# Minibinder mutations at the interface with a DUF6978 family protein

The target is a DUF6978 family protein from Lactococcus lactis.

Target sequence: MPETVYFQQLLEMIKTFQETYIELPLIRNQKRCEVISKYDENEKFVLIINRKGNKNLKNLSFLINSRTHGKRMVRLDMNGAPHDNPDGELIPTPHIHIHDEKHLDGRIAIPLENVTDKELIDELYESMLFFLDYNSIEVDGINFVQGLEV

Starting minibinder sequence: MKSIKFYDKWENKYIFLYLDGDTFYITDEDDNIWFIAKDEEEVNEALSIFGVPKEVYEELLAQ

Computed backbone of the complex, before any changes:
Amino acid sequence: MPETVYFQQLLEMIKTFQETYIELPLIRNQKRCEVISKYDENEKFVLIINRKGNKNLKNLSFLINSRTHGKRMVRLDMNGAPHDNPDGELIPTPHIHIHDEKHLDGRIAIPLENVTDKELIDELYESMLFFLDYNSIEVDGINFVQGLEV
Amino acid sequence: MKSIKFYDKWENKYIFLYLDGDTFYITDEDDNIWFIAKDEEEVNEALSIFGVPKEVYEELLAQ
């Protein structure tokens, strides 16, 4: 039987990659990585680094989902259309969806500037590092390989 | 390419399920891609995460 786990516990679990070399996706592609809690191998997550979009040819977004619990956790949209919050406010990208109760399971988007003092622009590597840190994913000893952009 | 519209109660918006050859993917109304699945295991994972009944996926396949 699956165990009930609070969102904050899932967010704060230290997570590790299962590979030491991670190839970042080229433009219009997606990279899917499995990460696992460092101290509980039963807690498994899927990290998605996405540059693919049907209409947005320079899409950049990051997602993490709990595989073990079948639950969405966090999505960071670096560009694209603004989000309509329940209060009627239009939240431009970059913005973040946090799938906890406080944010109505992702219904509320938060401007990225409200969760970090860094001026993250629409750039793959630095945005990824923020997202990994936000989700407690260790990067020590991991070599991220960037492809050539043309 | 085949598509079907599905109401996502979590974000209170419609999402679109696409099947393009062997590739299944999900977008929101603003064409942001939420998930890409290349095999049946990954499709089943997506259905679970996004709360999509298997009958909706089967309807997509049957188009």

All structures and effects described here come from computational prediction, and binding was never measured.

## The binder's loops and helix

The first variant combines E11D and F50Y, and predicted affinity decreases. In the parent sequence, loop residue Glu11 forms a salt bridge with target Arg75 and a hydrogen bond to His99, while helix residue Phe50 rests against target Arg72. Aspartate may be too short for those partners, but the variant has no reliable modelled pose in which to check.

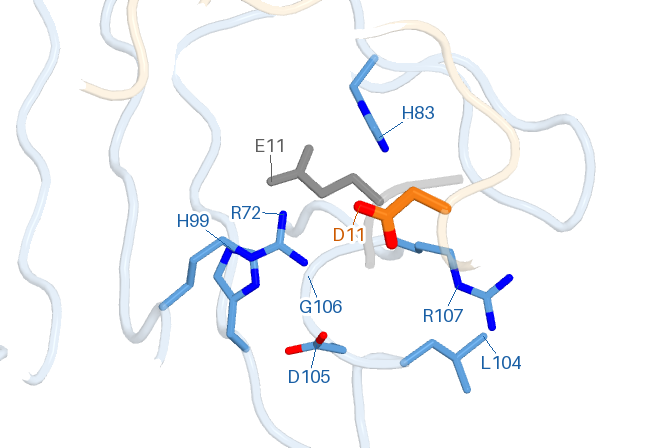
E11D near target Arg72, His83 and His99, with the old side chain gray, the new one orange and target residues blue. Here and below, any dashes link polar atoms that lie close in one sampled model; some don't hold up in repeat predictions, and the text doesn't count them.

Y25F with I49N also lowers predicted affinity. Binder Tyr25, on the third strand, only grazes target Asn54, whereas Ile49 in the helix lies against target Asn65, Gly70 and Arg72. A polar asparagine may cover that patch poorly, although the binder's placement becomes uncertain.

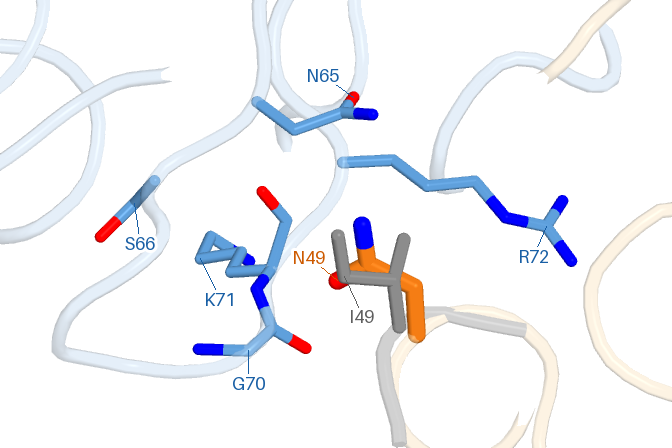
I49N beside target Asn65, Gly70 and Arg72.

Predicted affinity decreases with W10K and D31Y, both loop mutations. Binder Trp10 leans on target Arg72 and Asp105, and binder Asp31 hydrogen-bonds to target Asn54 and the Lys55 backbone. No dependable complex emerges, but lysine plausibly suits an arginine neighbor less well than a flat aromatic ring does.

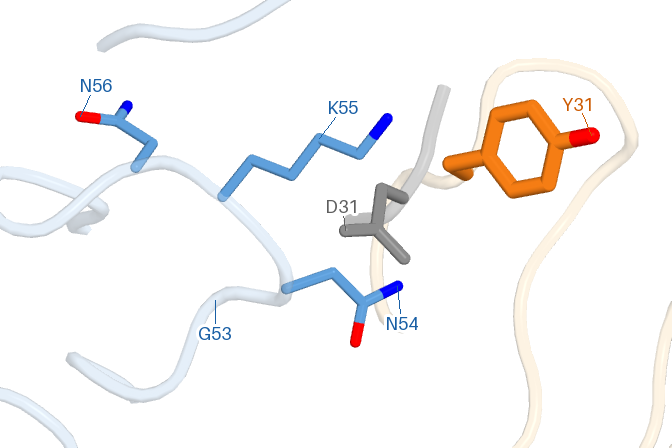
D31Y beside target Gly53, Asn54, Lys55 and Asn56.

Combining E11D, E41A and E45M reduces predicted affinity. In the parent's helix, Glu41 pairs with target Arg67, and Glu45 with both Arg32 and Arg67. Removing these charges while shortening binder Glu11 probably weakens the match to a basic surface, though the pose is unresolved.

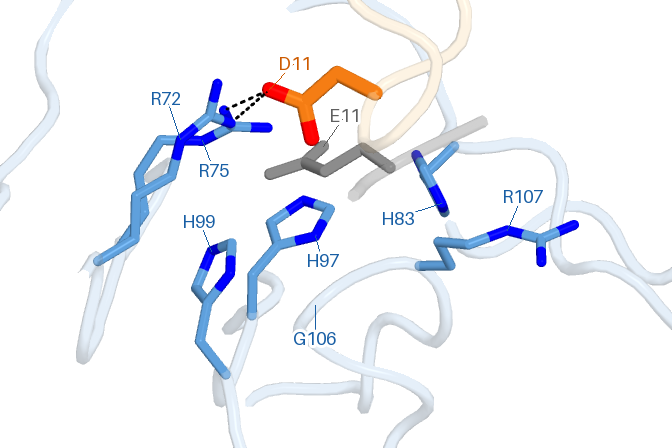
E11D near target Arg72, Arg75 and His99.

## The binder loop at positions 30 to 33 and its surroundings

For E11D, D31Q and N32R together, predicted affinity falls. Binder Asn32 only brushes target Asn59 and Asn79, so it has little contact to lose, but the variant drops the Asp31 charge and adds a positive one near target Lys55. Repulsion is possible; without a trustworthy pose, it cannot be separated from the effect of E11D.

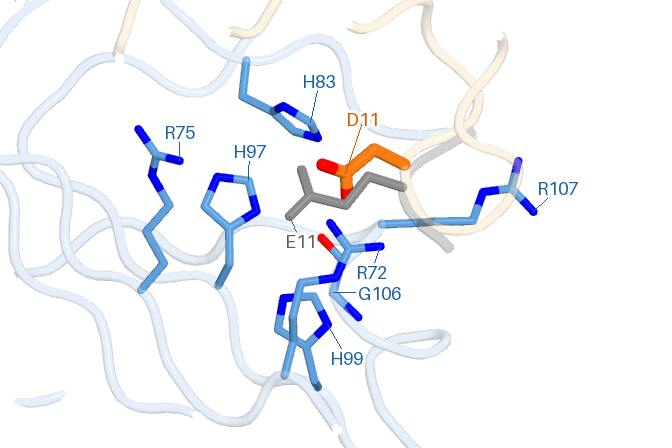
E11D with target Arg75, His97 and His99.

D31Y, I36L and E42R likewise decrease predicted affinity and leave the binding mode undefined. Binder Ile36, on the fourth strand, contacts target Gln30, and Glu42 in the helix forms a salt bridge with target Arg32. Putting an arginine opposite that arginine is a likely liability, as is the bulky tyrosine in the loop.

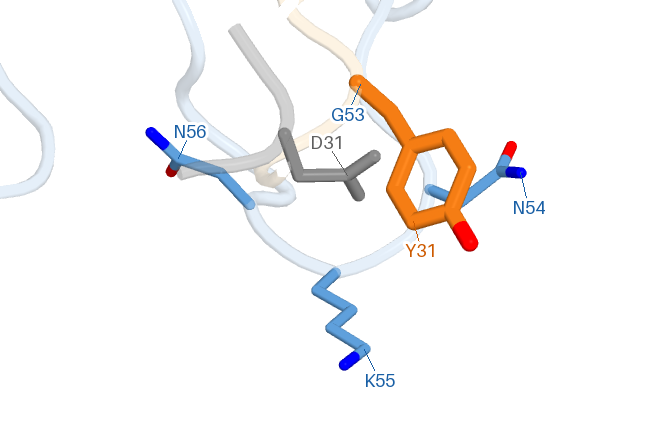
D31Y next to target Asn54 and Lys55.

With D8E and Y18Q, predicted affinity is essentially unchanged. Glu8 on the binder's first strand keeps the salt bridge that Asp8 makes with target Arg72, suggesting that either acid will serve. Binder position 18 gives up only a marginal contact with target Asn54. The parent sequence is retained.

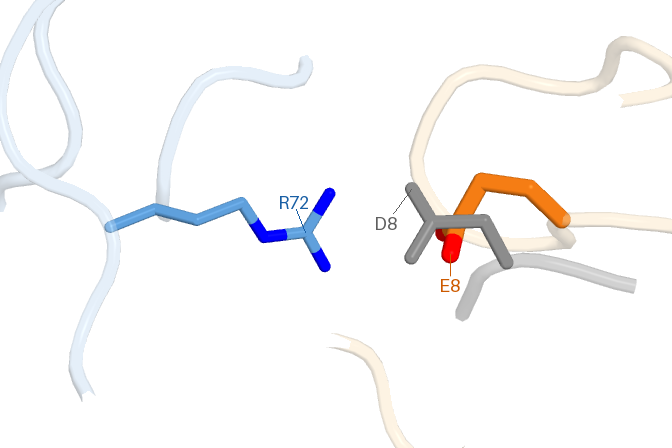
D8E opposite target Arg72.

D30S, D31E and I36R also leave predicted affinity about level. Binder Ser30 has less contact with target Ala81, and Glu31 touches target Asn54 without the former hydrogen bonds. Binder Arg36 stays against target Gln30 and adds a backbone hydrogen bond with Arg32. These changes may offset each other or simply matter little, and none is carried forward.

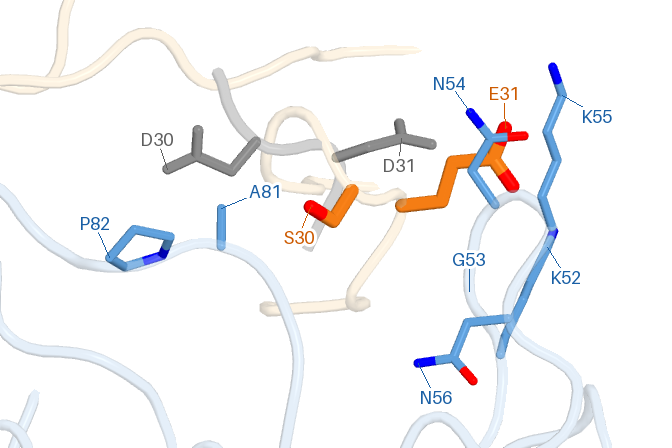
D31E and D30S near target Asn54, Lys55 and Ala81.

A decrease in predicted affinity follows E11D, D31N and I33V. Binder Ile33 normally sits against target Asn50 and Lys52. Each mutation is conservative, yet the model cannot place the variant with confidence. The shorter acid at binder position 11 is a suspect, since every variant carrying it so far fares poorly.

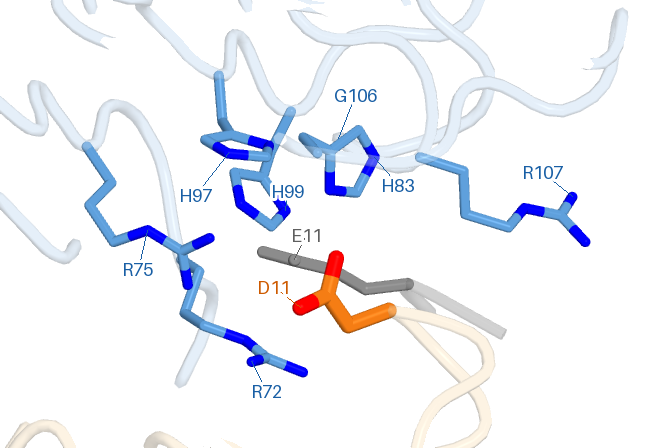
E11D facing target Arg72, Arg75 and His99.

N32F, I33V and E42Q produce a large increase in predicted affinity. Where Asn32 had only glancing contacts, binder Phe32 spreads across target Asn59, Leu60, Ser61, Asn79 and Gly80. Binder Val33 stays against target Lys52 and gains a backbone hydrogen bond with Gln30, while binder Gln42 touches target Arg32 without a salt bridge. Binder Glu11 now also pairs with target Arg72. The loop may seat better, although no single mutation can be credited. This variant becomes the parent sequence.

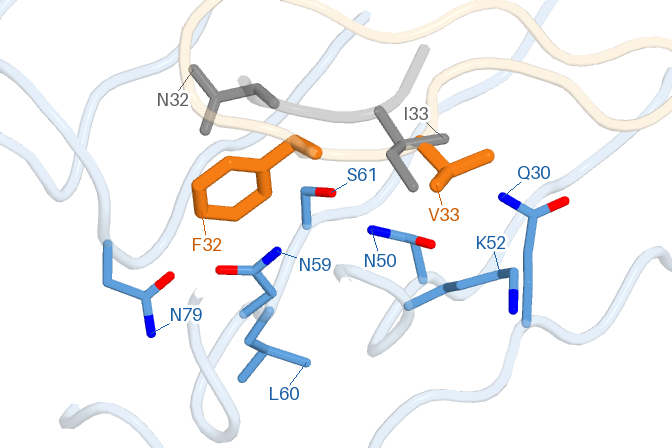
N32F and I33V among target Gln30, Lys52, Asn59, Leu60 and Ser61.

## Contacts with the target's arginines and its Lys52 loop

Against the new parent, E11D with Y25W sharply decreases predicted affinity. Binder Glu11 bridges target Arg72 and Arg75 and touches His97, but Asp11 keeps only Arg75, consistent with insufficient reach. Binder Trp25 contacts target Lys52 as Tyr25 does. However, binder Phe32 loses target Asn59 and Ser61, and Val33 loses its hydrogen bond, so a shifted loop may contribute.

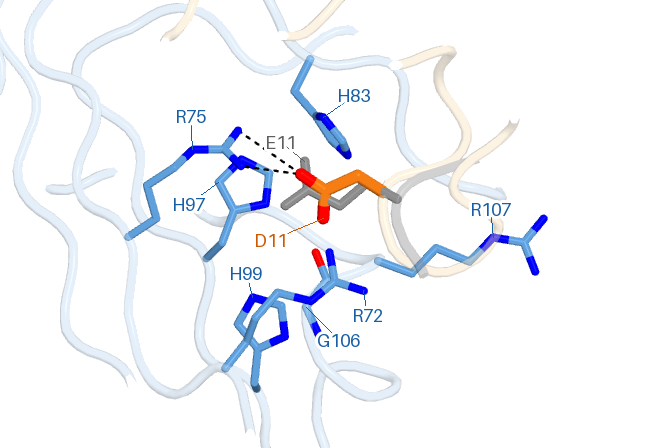
E11D near target Arg72, Arg75 and His97.

Predicted affinity drops steeply with W10Q and D31G. Glutamine removes the ring that covers target Arg72 and Asp105, and glycine removes the binder side chain that engages target Asn54 and Lys55. The resulting pose is unreliable, though this further poor result without Trp10 suggests that the ring matters.

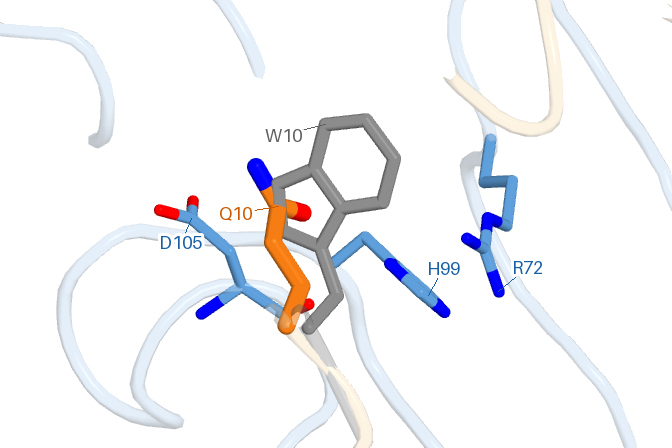
W10Q, laid onto the parent's pose, with target Arg72, His99 and Asp105.

E11M, Y18E and E41F cause a large decrease in predicted affinity. Binder Met11 still reaches target His97 but cannot form salt bridges with Arg72 and Arg75. Binder Phe41 similarly trades its predecessor's ion pair with target Arg67 for simple contact, and Glu18 merely skims target Asn54. Binder Trp10 also leaves Arg72. Nonpolar contact appears a poor substitute for charge pairing here.

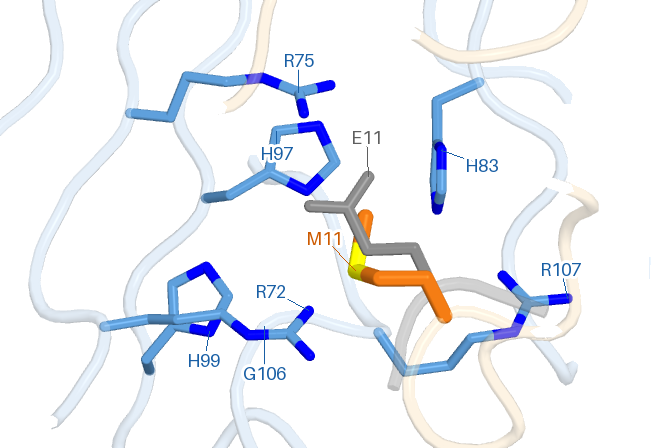
E11M near target Arg72, Arg75, His97 and Gly106.

With W34M, F35L and F50Y, predicted affinity is much lower. On the binder's fourth strand, Trp34 lies against target Leu63 and Arg75, and Phe35 against Ile48. Smaller side chains probably cover this hydrophobic patch less fully, and tyrosine adds a hydroxyl near target Arg72. No credible pose is available to distinguish these effects.

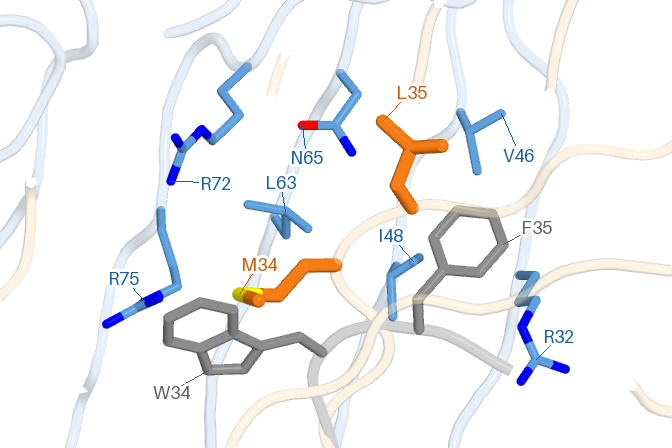
W34M and F35L near target Ile48, Leu63 and Arg75.

The variant carrying D8N, I36N and I49F shows a large decrease in predicted affinity. Neutral Asn8 loses the salt bridge to target Arg72, and binder Asn36 hardly meets target Gln30. Binder Phe49 extends to target Val46, Ser66 and Lys71 but leaves Arg72. Binder Trp10 loses its contacts, and Glu11 its bridge to target Arg75. New contacts elsewhere apparently fail to compensate for the disruption around these arginines.

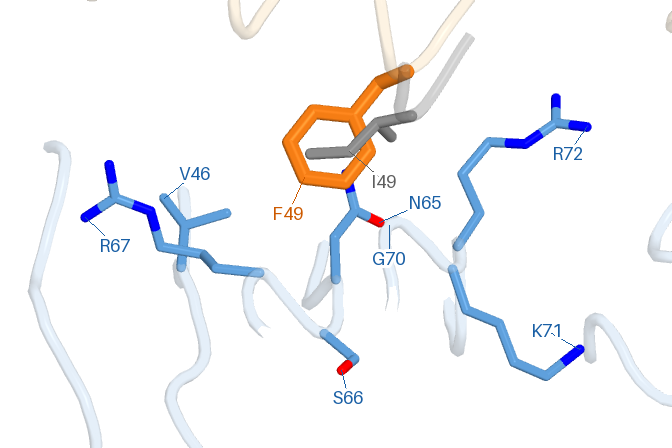
I49F among target Val46, Asn65, Gly70 and Arg72.

D31G with F32N increases predicted affinity. Binder Gly31 gives up the aspartate's contacts and forms a backbone-to-backbone hydrogen bond with target Asn54. The restored binder Asn32 covers less surface than phenylalanine but hydrogen-bonds to target Asn59. Binder Val33 gains backbone hydrogen bonds with target Asn50 and Lys52. Glycine's flexibility may let the loop settle against the target's main chain, which would implicate W10Q in the earlier poor result with D31G. Both mutations are kept.

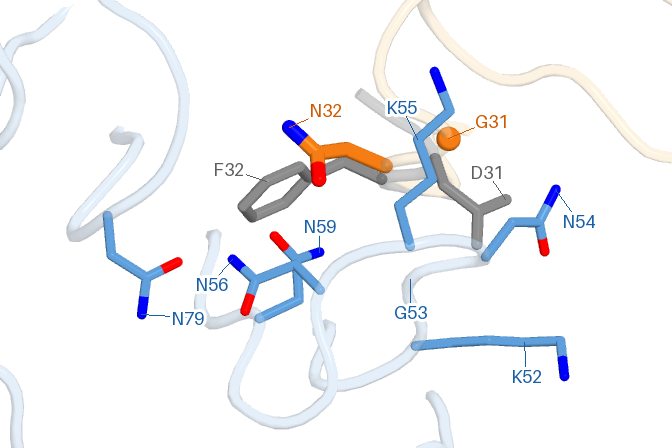
F32N and D31G beside target Lys52, Asn54 and Asn59.

## What the predictions favor

This last variant is the best overall, with a confidently modelled interface and much higher predicted affinity than the starting design. It differs from the start by D31G, I33V and E42Q.

Final minibinder sequence: MKSIKFYDKWENKYIFLYLDGDTFYITDEDGNVWFIAKDEEQVNEALSIFGVPKEVYEELLAQ

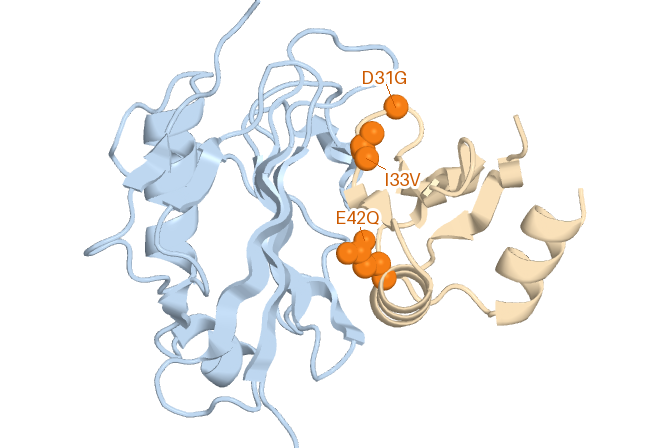
The final complex, with the target pale blue, the binder pale orange and side chains that differ from the start as orange spheres.

Because mutations always come in groups, preferences at single positions are inferences. The predictions favor acids facing the target's arginines: aspartate or glutamate at binder position 8 for Arg72, the longer glutamate at 11 for Arg72 and Arg75, and glutamates at 41 and 45 for Arg67 and Arg32. Neutral glutamine is accommodated at 42.

They also favor keeping the binder's large nonpolar side chains: Trp10, Ile49 and Phe50 around target Arg72, and Trp34 and Phe35 over target Leu63 and Ile48. In the binder loop, Gly31, Asn32 and Val33 give the best result, hydrogen-bonding to target Gln30, Asn50, Lys52, Asn54 and Asn59, largely through backbone atoms. An aromatic ring at 32 is not required.

The changes to avoid, on these predictions, are shortening or neutralizing binder Glu11, stripping charge from positions 8, 41 or 45, replacing the interface tryptophans, and introducing tyrosine at 31 or 50 or arginine at 42.